# Designing a nanobody against a DUF5678 domain protein

This site posed a mixed chemical problem: a binder had to cover hydrophobic side chains from helices and strands while satisfying an exposed backbone edge, polar loops and charges of both signs. The target was a DUF5678 domain-containing protein from a candidate division TA06 bacterium, possibly a single domain of it. All structures and effects on binding came from computational prediction, and none was measured.

Target sequence: MAKPTTTKIPGALLDELTAASIDDPKWLAENYSALVRRYPDQFVAVFNKKVVGSHRDISELMRLVDRRLPRVSKLVSTEYLTSKKATVIL

Starting nanobody (VHH): QVQLVESGGGLVQPGGSLRLSCAASGITSIELAMGWYRQAPGKQRELVARSFNGGRTKYADSVKGRFTISRDNDKSTVYLQMNSLKPEDTAVYYCNILYFDIEEDEFLISWGQGTQVTVSS

Computed backbone of the complex, before any changes:
């Protein structure tokens, strides 16, 4: 039986891929309402359009991401997801 | 573990068309890109087309205007529509996926087994 070939992505190609594939700040903005429904009143960490962690405290979130996924922890985007609506006072 | 299933190769006359498909599966993968490479006898494997998860695409100069890479947004599936095929397009076509494996904490490339495309009169 043939085995699939799996190897590490070379660094130069990885840099190209992350630059071309990652637009998480835009994705977070476009998906904010849906994310608030799933992760209300907490921070999320996102890598390539996927939530890889959530926590109420940003320092604890980054500690968890650093521990679990050290290779992507510097690449994640974070956002606080508030369920509270802004009140305009004029 | 990511698995790739390729289909759609075959024998076709010059000027003909083929559509290749490749489906990826894996429970811990974060996809960065999927693409197609090809290898003709006696030659090195070369990039044909790549679809980045952000929506950008990249093509080899030799196939621009004739080949189109596309994907199913709800599945990790990529397609290669090959039009105006030439004998020079004869090769084994390999799908690949470039991804981050959450469990391995590693950026990986996985390859399919290949599908033969033969363009001959």

Numbering ran sequentially along each chain and followed no antibody scheme. In the starting model, the binder's CDR3 lay along the target's N-terminal strand and reached toward target F47 and the L69 to V72 loop. CDR1 and CDR2 met the helix ending at target S21 and the loop around N48. Each design was made from the best so far, called the working design, and compared with it. All mutations were in the binder.

## 1. N53->T

When N53->T was introduced into CDR2, predicted binding improved greatly. The asparagine had hydrogen-bonded to target N48 and rested against it. Threonine kept a hydrogen bond with less packing, and binder R56 gained contact with target A20. The shorter, branched side chain may have seated the loop better, though these modest changes did not fully explain the size of the gain. T53 was carried forward.

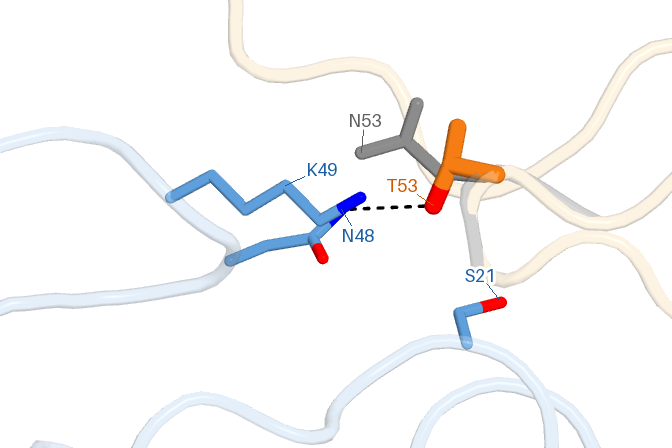
N53->T beside target S21, N48 and K49, with the old side chain in gray, the new one in orange and target residues in blue. In every panel, a dashed line is a polar contact in that particular model; a bond that most other predictions lack is treated as absent in the text.

## 2. G54->S

With G54->S, predicted binding came out stronger than for the working design. This CDR2 glycine had only grazed target A20 and S21. Serine hydrogen-bonded to the A20 backbone and settled against S21, while binder R56 gained a hydrogen bond to the A20 backbone and binder T53 a backbone hydrogen bond to target K49. Helix ends expose unpaired carbonyls, which probably suited a small hydroxyl group. S54 joined the working design.

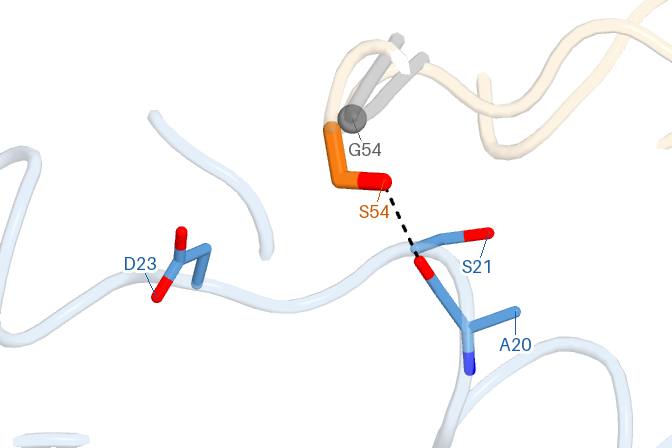
G54->S with target A20, S21 and D23.

## 3. F107->G

The F107->G variant was predicted to bind far worse and was dropped. The CDR3 phenylalanine had sat among target I9, L14, F47, R71 and V72. Glycine kept the backbone hydrogen bond to I9 but lost all that packing. Binder F100 picked up target L14, while binder L32 lost its contacts with target S21, F47 and N48. Backbone pairing apparently could not compensate for an emptied hydrophobic pocket.

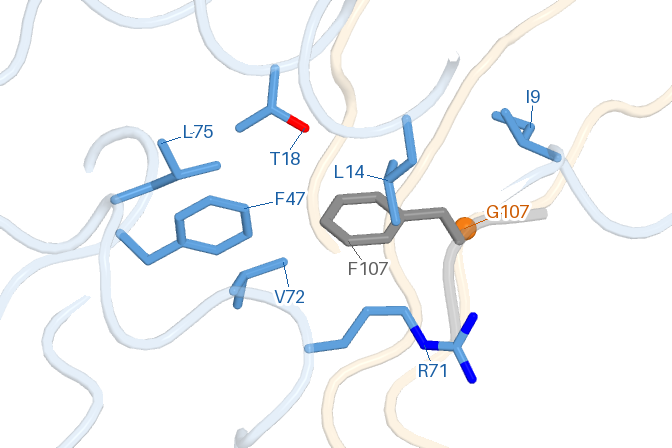
F107->G with target I9, L14, T18, F47, R71, V72 and L75.

## 4. F100->M + E106->D + L108->F + S110->G

Per the model, F100->M + E106->D + L108->F + S110->G probably impaired recognition severely. Within CDR3, F100 had covered target F47, L69 and V72, and E106 had touched target K8 and formed a salt bridge with R71. Binder L108 had lain against target T6 and K8, and binder S110 had hydrogen-bonded to T6. The variant could not be placed reliably, so its contacts were unknown and no single mutation could be blamed. The set was discarded.

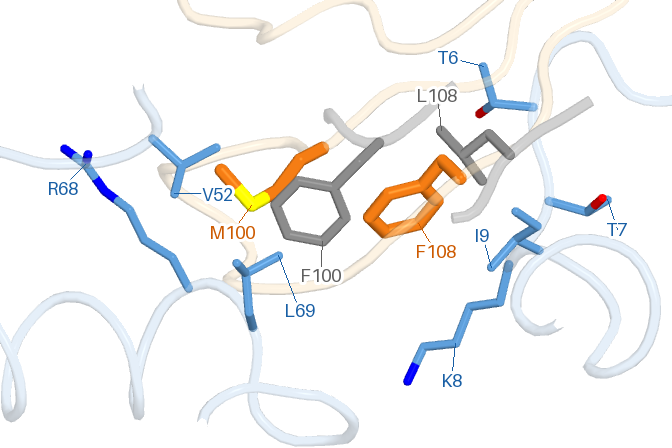
F100->M and L108->F with target T6, T7, K8, I9, V52, R68 and L69.

## 5. I109->V

When I109->V was introduced, predicted binding stayed about the same. Both CDR3 residues paired through their backbone with target T7 and touched target I9. Valine retained the beta-branching that suits a strand, and the missing methyl group seemed to matter little. The working design kept I109.

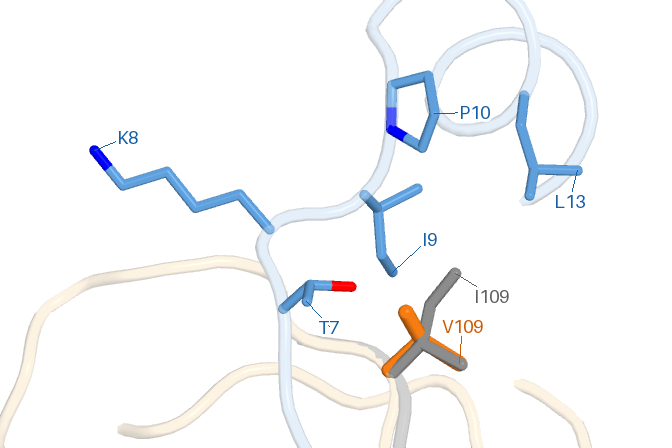
I109->V with target T7, K8, I9, P10 and L13.

## 6. L32->S

With L32->S, predicted binding came out far weaker. The CDR1 leucine had nestled among target L17, S21, F47 and N48, with a backbone hydrogen bond to S21. Serine still touched L17 and made a hydrogen bond to N48, but lost the rest. Hydrogen bonds from binder E31 and T53 to target N48, and from binder S54 to target A20, also disappeared. The leucine's nonpolar bulk probably supported this surrounding network, and L32 stayed.

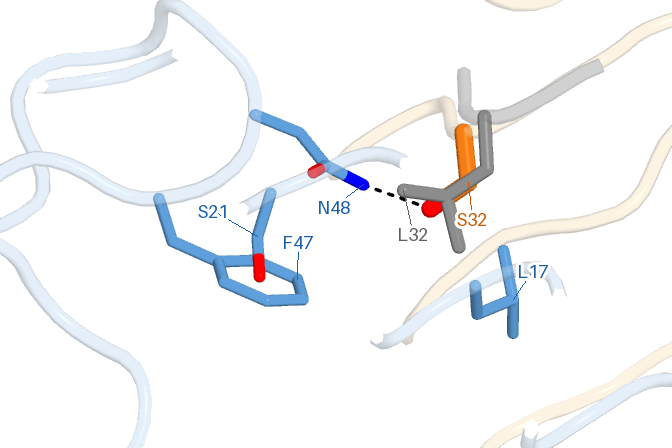
L32->S with target L17, S21, F47 and N48.

## 7. E31->P + Y99->F + F100->L + E104->I

The E31->P + Y99->F + F100->L + E104->I variant was predicted to bind worse and was set aside. In CDR1, proline preserved the backbone hydrogen bond to target N48. In CDR3, position 99 remained marginal and position 104 made no lasting contact either way. Binder L100 reached target F47 and V72 but no longer L69. That reduced coverage was a plausible cause, although it was not tested alone.

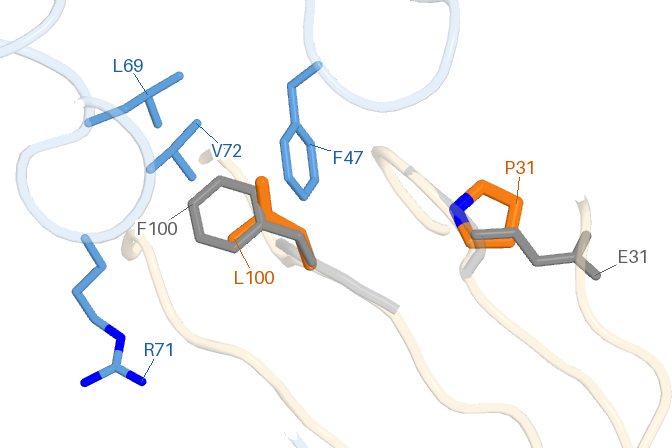
F100->L and E31->P with target F47, L69, R71 and V72.

## 8. I109->Y

Per the model, I109->Y probably impaired recognition. Tyrosine kept the backbone pairing with target T7 and the contact with I9, and added packing against T7, so lost contacts did not explain the result. Since valine had been tolerated, this position may have preferred a compact aliphatic side chain to a large ring. The mutation was not kept.

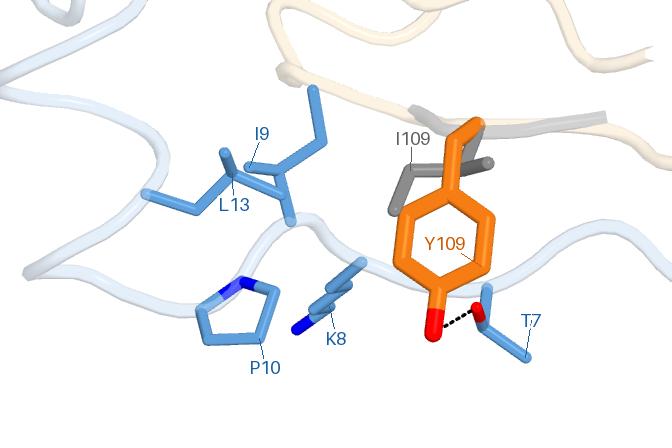
I109->Y with target T7, K8, I9, P10 and L13.

## 9. I102->F + E106->L + L108->I + S110->T

When I102->F + E106->L + L108->I + S110->T was introduced, predicted binding weakened sharply. Binder I102 had only brushed target R68 and L69, while the other mutated CDR3 residues had engaged target T6, K8 and R71. No dependable pose emerged to show what went wrong. As in design 4, positions 106, 108 and 110 had changed together, hinting that this stretch was sensitive to combined changes. The working design stood.

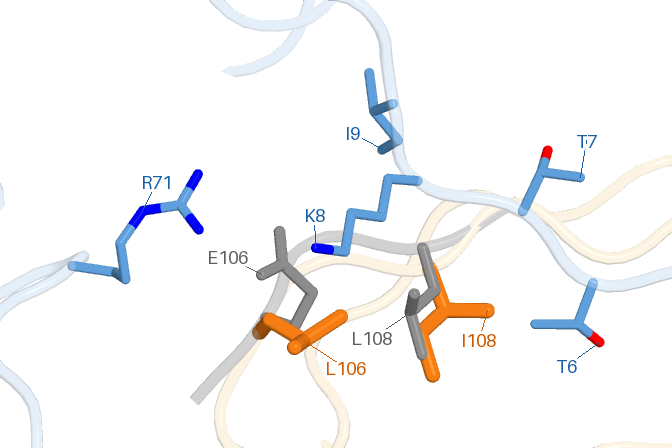
L108->I and E106->L, with the variant laid onto the earlier design's pose, beside target T6, T7, K8, I9 and R71.

## 10. L98->Y + Y99->F + E103->D + I109->V

With L98->Y + Y99->F + E103->D + I109->V, predicted binding came out stronger. Among these CDR3 residues, Y98 met the same target I9, L13 and L17 as leucine had, F99 stayed peripheral, D103 made no persistent contact and V109 kept its strand pairing. Binder R50 gained a salt bridge with target E16 and contact with L17, while binder L32 lost its packing against target N48.

The larger ring at 98 may have covered the hydrophobic patch better or helped position R50. However, only I109->V had been tested alone, with little predicted effect, so credit could not be assigned. All four mutations were carried forward.

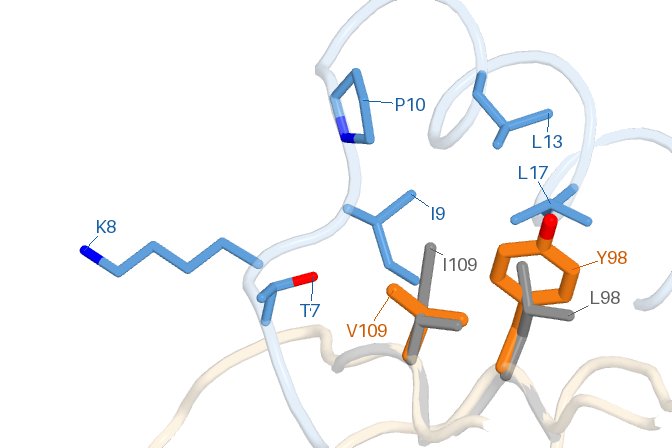
I109->V and L98->Y with target T7, K8, I9, P10, L13 and L17.

## 11. Y98->R

The Y98->R variant was predicted to bind far worse and was dropped. Tyrosine had covered target I9, L13 and L17, and with arginine the complex had no trustworthy arrangement. Both leucine and tyrosine had been accommodated here, suggesting that this nonpolar patch resisted burying a charge, even with target E16 nearby.

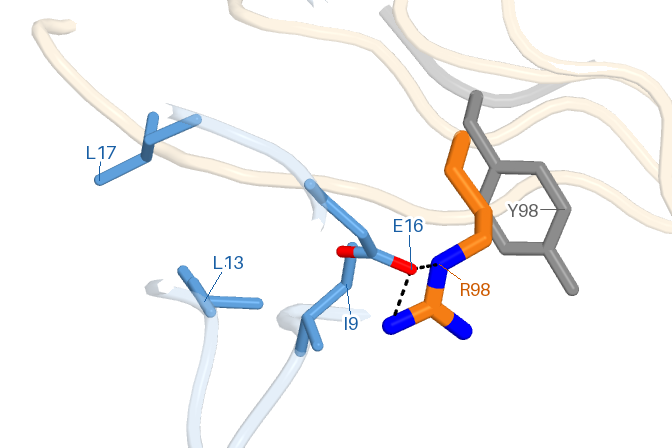
Y98->R with target I9, L13, E16 and L17.

## 12. F107->Q

Per the model, F107->Q probably impaired recognition severely. Phenylalanine had filled the pocket lined by target I9, L14, T18, F47, R71 and V72. With glutamine the binder adopted a different pose, and residue 107 touched target T7 and paired with its backbone in place of I9. Together with the glycine result, this suggested that the pocket needed a side chain both large and hydrophobic. F107 was retained.

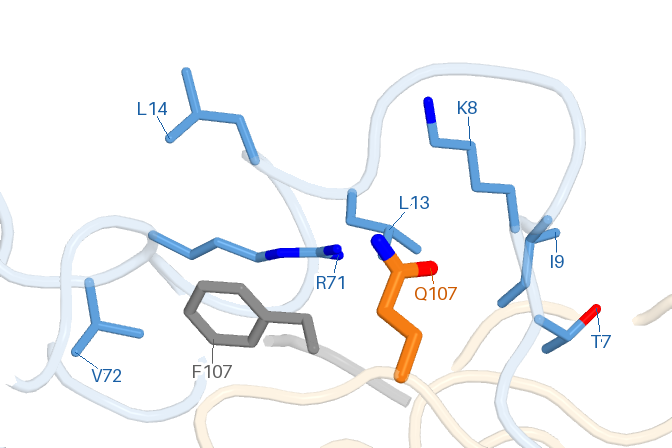
F107->Q with target T7, K8, I9, L13, L14, R71 and V72.

## 13. I30->D + T53->V + F100->Y + V109->L

When I30->D + T53->V + F100->Y + V109->L was introduced, predicted binding fell steeply, and no reliable pose was found. The set put a charge where CDR1's I30 had touched target F47 and K50, and removed the hydroxyl from T53, a hydrogen-bond partner of target N48. It also added a hydroxyl to the ring facing target F47, L69 and V72, and removed beta-branching beside target I9. Any of these could have contributed, and none was kept.

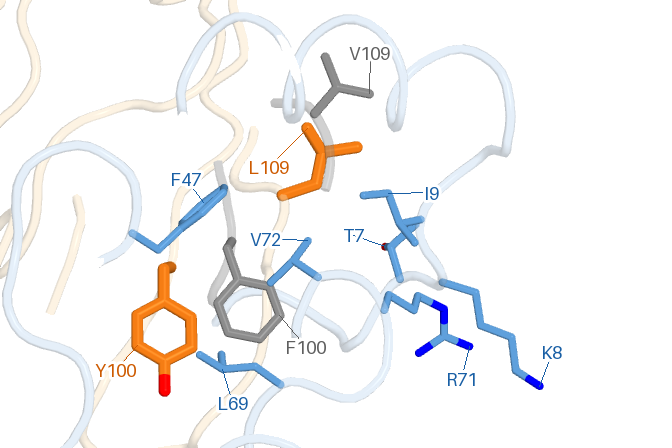
F100->Y and V109->L with target T7, K8, I9, F47, L69, R71 and V72.

## 14. E106->R

With E106->R, predicted binding came out about equal to that of the working design. The CDR3 glutamate's salt bridge with target R71 and its contact with K8 gave way to a glancing contact with R71, and binder L108 also lost touch with K8. Tolerance of a charge reversal suggested that the salt bridge contributed little, perhaps because water competed for it. E106 remained.

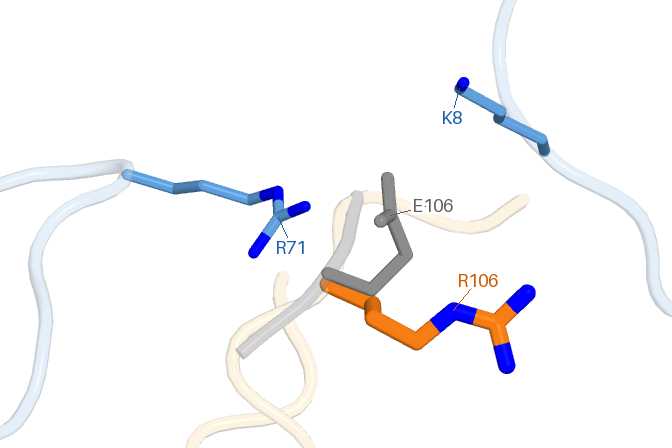
E106->R with target K8 and R71.

## 15. I102->L

The I102->L variant brought no predicted gain or loss. Isoleucine had skimmed target R68 and L69, and leucine sat more firmly against L69. This CDR3 position seemed too peripheral for the extra contact to matter, and I102 stayed.

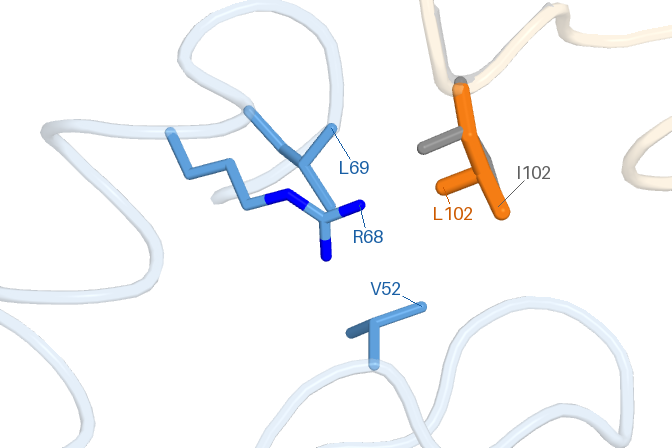
I102->L with target V52, R68 and L69.

## 16. S54->R

Per the model, S54->R probably impaired recognition greatly. Arginine still hydrogen-bonded to the target A20 backbone and spread over A20, S21 and D23, but lost serine's backbone pairing with S21. Binder R50 lost its contacts with target E16 and L17, and binder R56 its hydrogen bond to A20. The long side chain probably unsettled CDR2, and new contacts from binder I30 and I102 did not compensate. It was rejected.

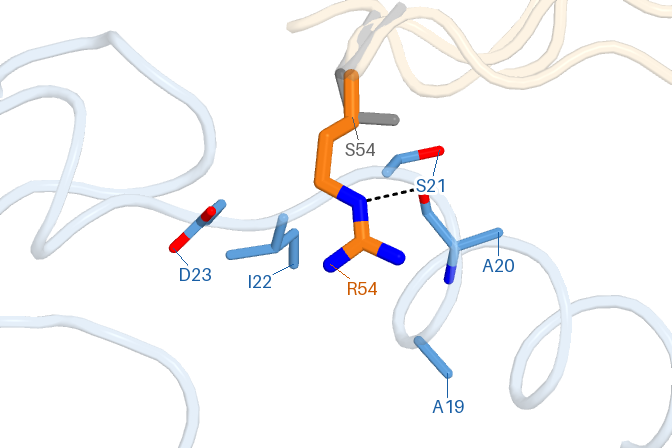
S54->R with target A19, A20, S21, I22 and D23.

## 17. S54->W

When S54->W was introduced, predicted binding weakened greatly. Tryptophan leaned on target A20 but made none of serine's hydrogen bonds. Neighboring contacts shifted too, with binder L32 losing target S21 and binder R50 losing target L17. Taken with glycine and arginine, this suggested that the helix end favored a residue able to hydrogen-bond without adding much bulk. S54 was kept.

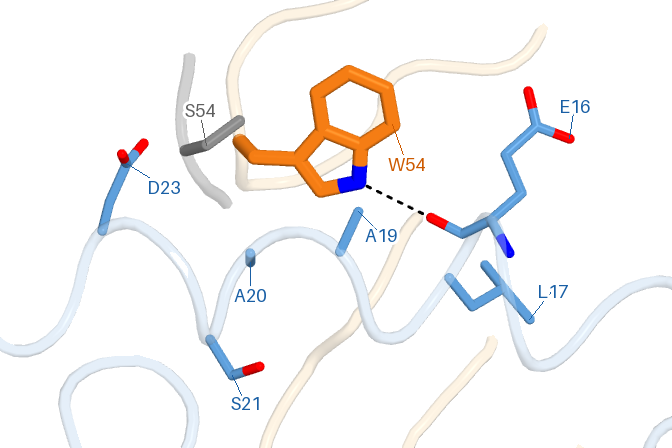
S54->W with target E16, L17, A19, A20, S21 and D23.

## 18. R50->H + F52->W + K58->R + L108->W

With R50->H + F52->W + K58->R + L108->W, predicted binding came out weaker. In CDR2, H50 lost arginine's contacts with target E16 and L17, W52 added target S21 to L17 and A20, and R58 preserved a salt bridge with E16. In CDR3, W108 added target T7 to T6 and K8. The loss at position 50 may have outweighed the added surface, but the mutations were not separated. The set was not adopted.

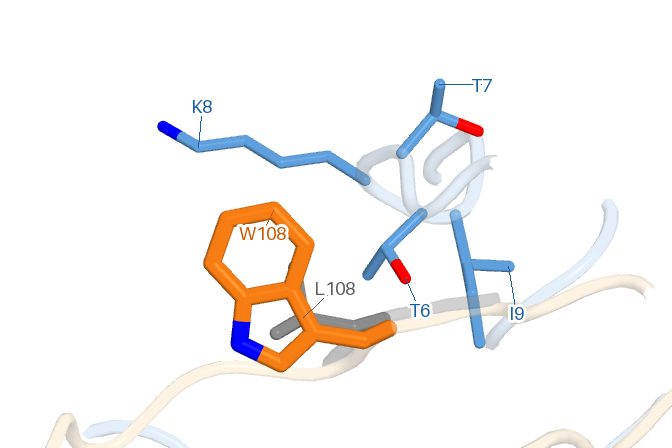
L108->W with target T6, T7, K8 and I9.

## What the predictions favored at this site

The best overall was design 10, carrying N53->T + G54->S + L98->Y + Y99->F + E103->D + I109->V. It was predicted to bind far better than the starting nanobody, with a confidently modelled interface.

Final sequence: QVQLVESGGGLVQPGGSLRLSCAASGITSIELAMGWYRQAPGKQRELVARSFTSGRTKYADSVKGRFTISRDNDKSTVYLQMNSLKPEDTAVYYCNIYFFDIDEDEFLVSWGQGTQVTVSS

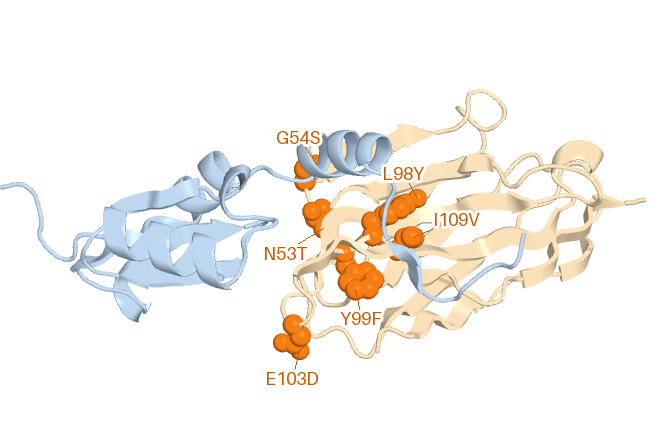
The final complex, with the target in pale blue, the binder in pale orange and side chains that differ from the start as orange spheres.

The predictions favored a hydrophobic center: a large nonpolar ring at binder 107 in the pocket around target I9, L14, F47 and V72, leucine at binder 32 against target F47, and an uncharged, largely nonpolar residue at binder 98 over target I9, L13 and L17. Binder I30 and F100 also covered target F47, although neither was tested alone. The backbones of binder F107, V109 and W111 paired with target I9, T7 and T5, and position 109 did best with valine or isoleucine.

In CDR2, the predictions favored small hydroxyl side chains, with threonine at 53 facing target N48 and serine at 54 meeting the A20 backbone. Binder R50 and K58 paired with target E16, though their separate value was unknown. Positions 102 and 106 each tolerated the one substitution tried there alone.

The changes to avoid, according to the predictions, were small or polar replacements at 32 and 107, a positive charge at 98, bulk at 54 and a large ring at 109. Changing 106, 108 and 110 together also fared poorly, though always alongside another mutation.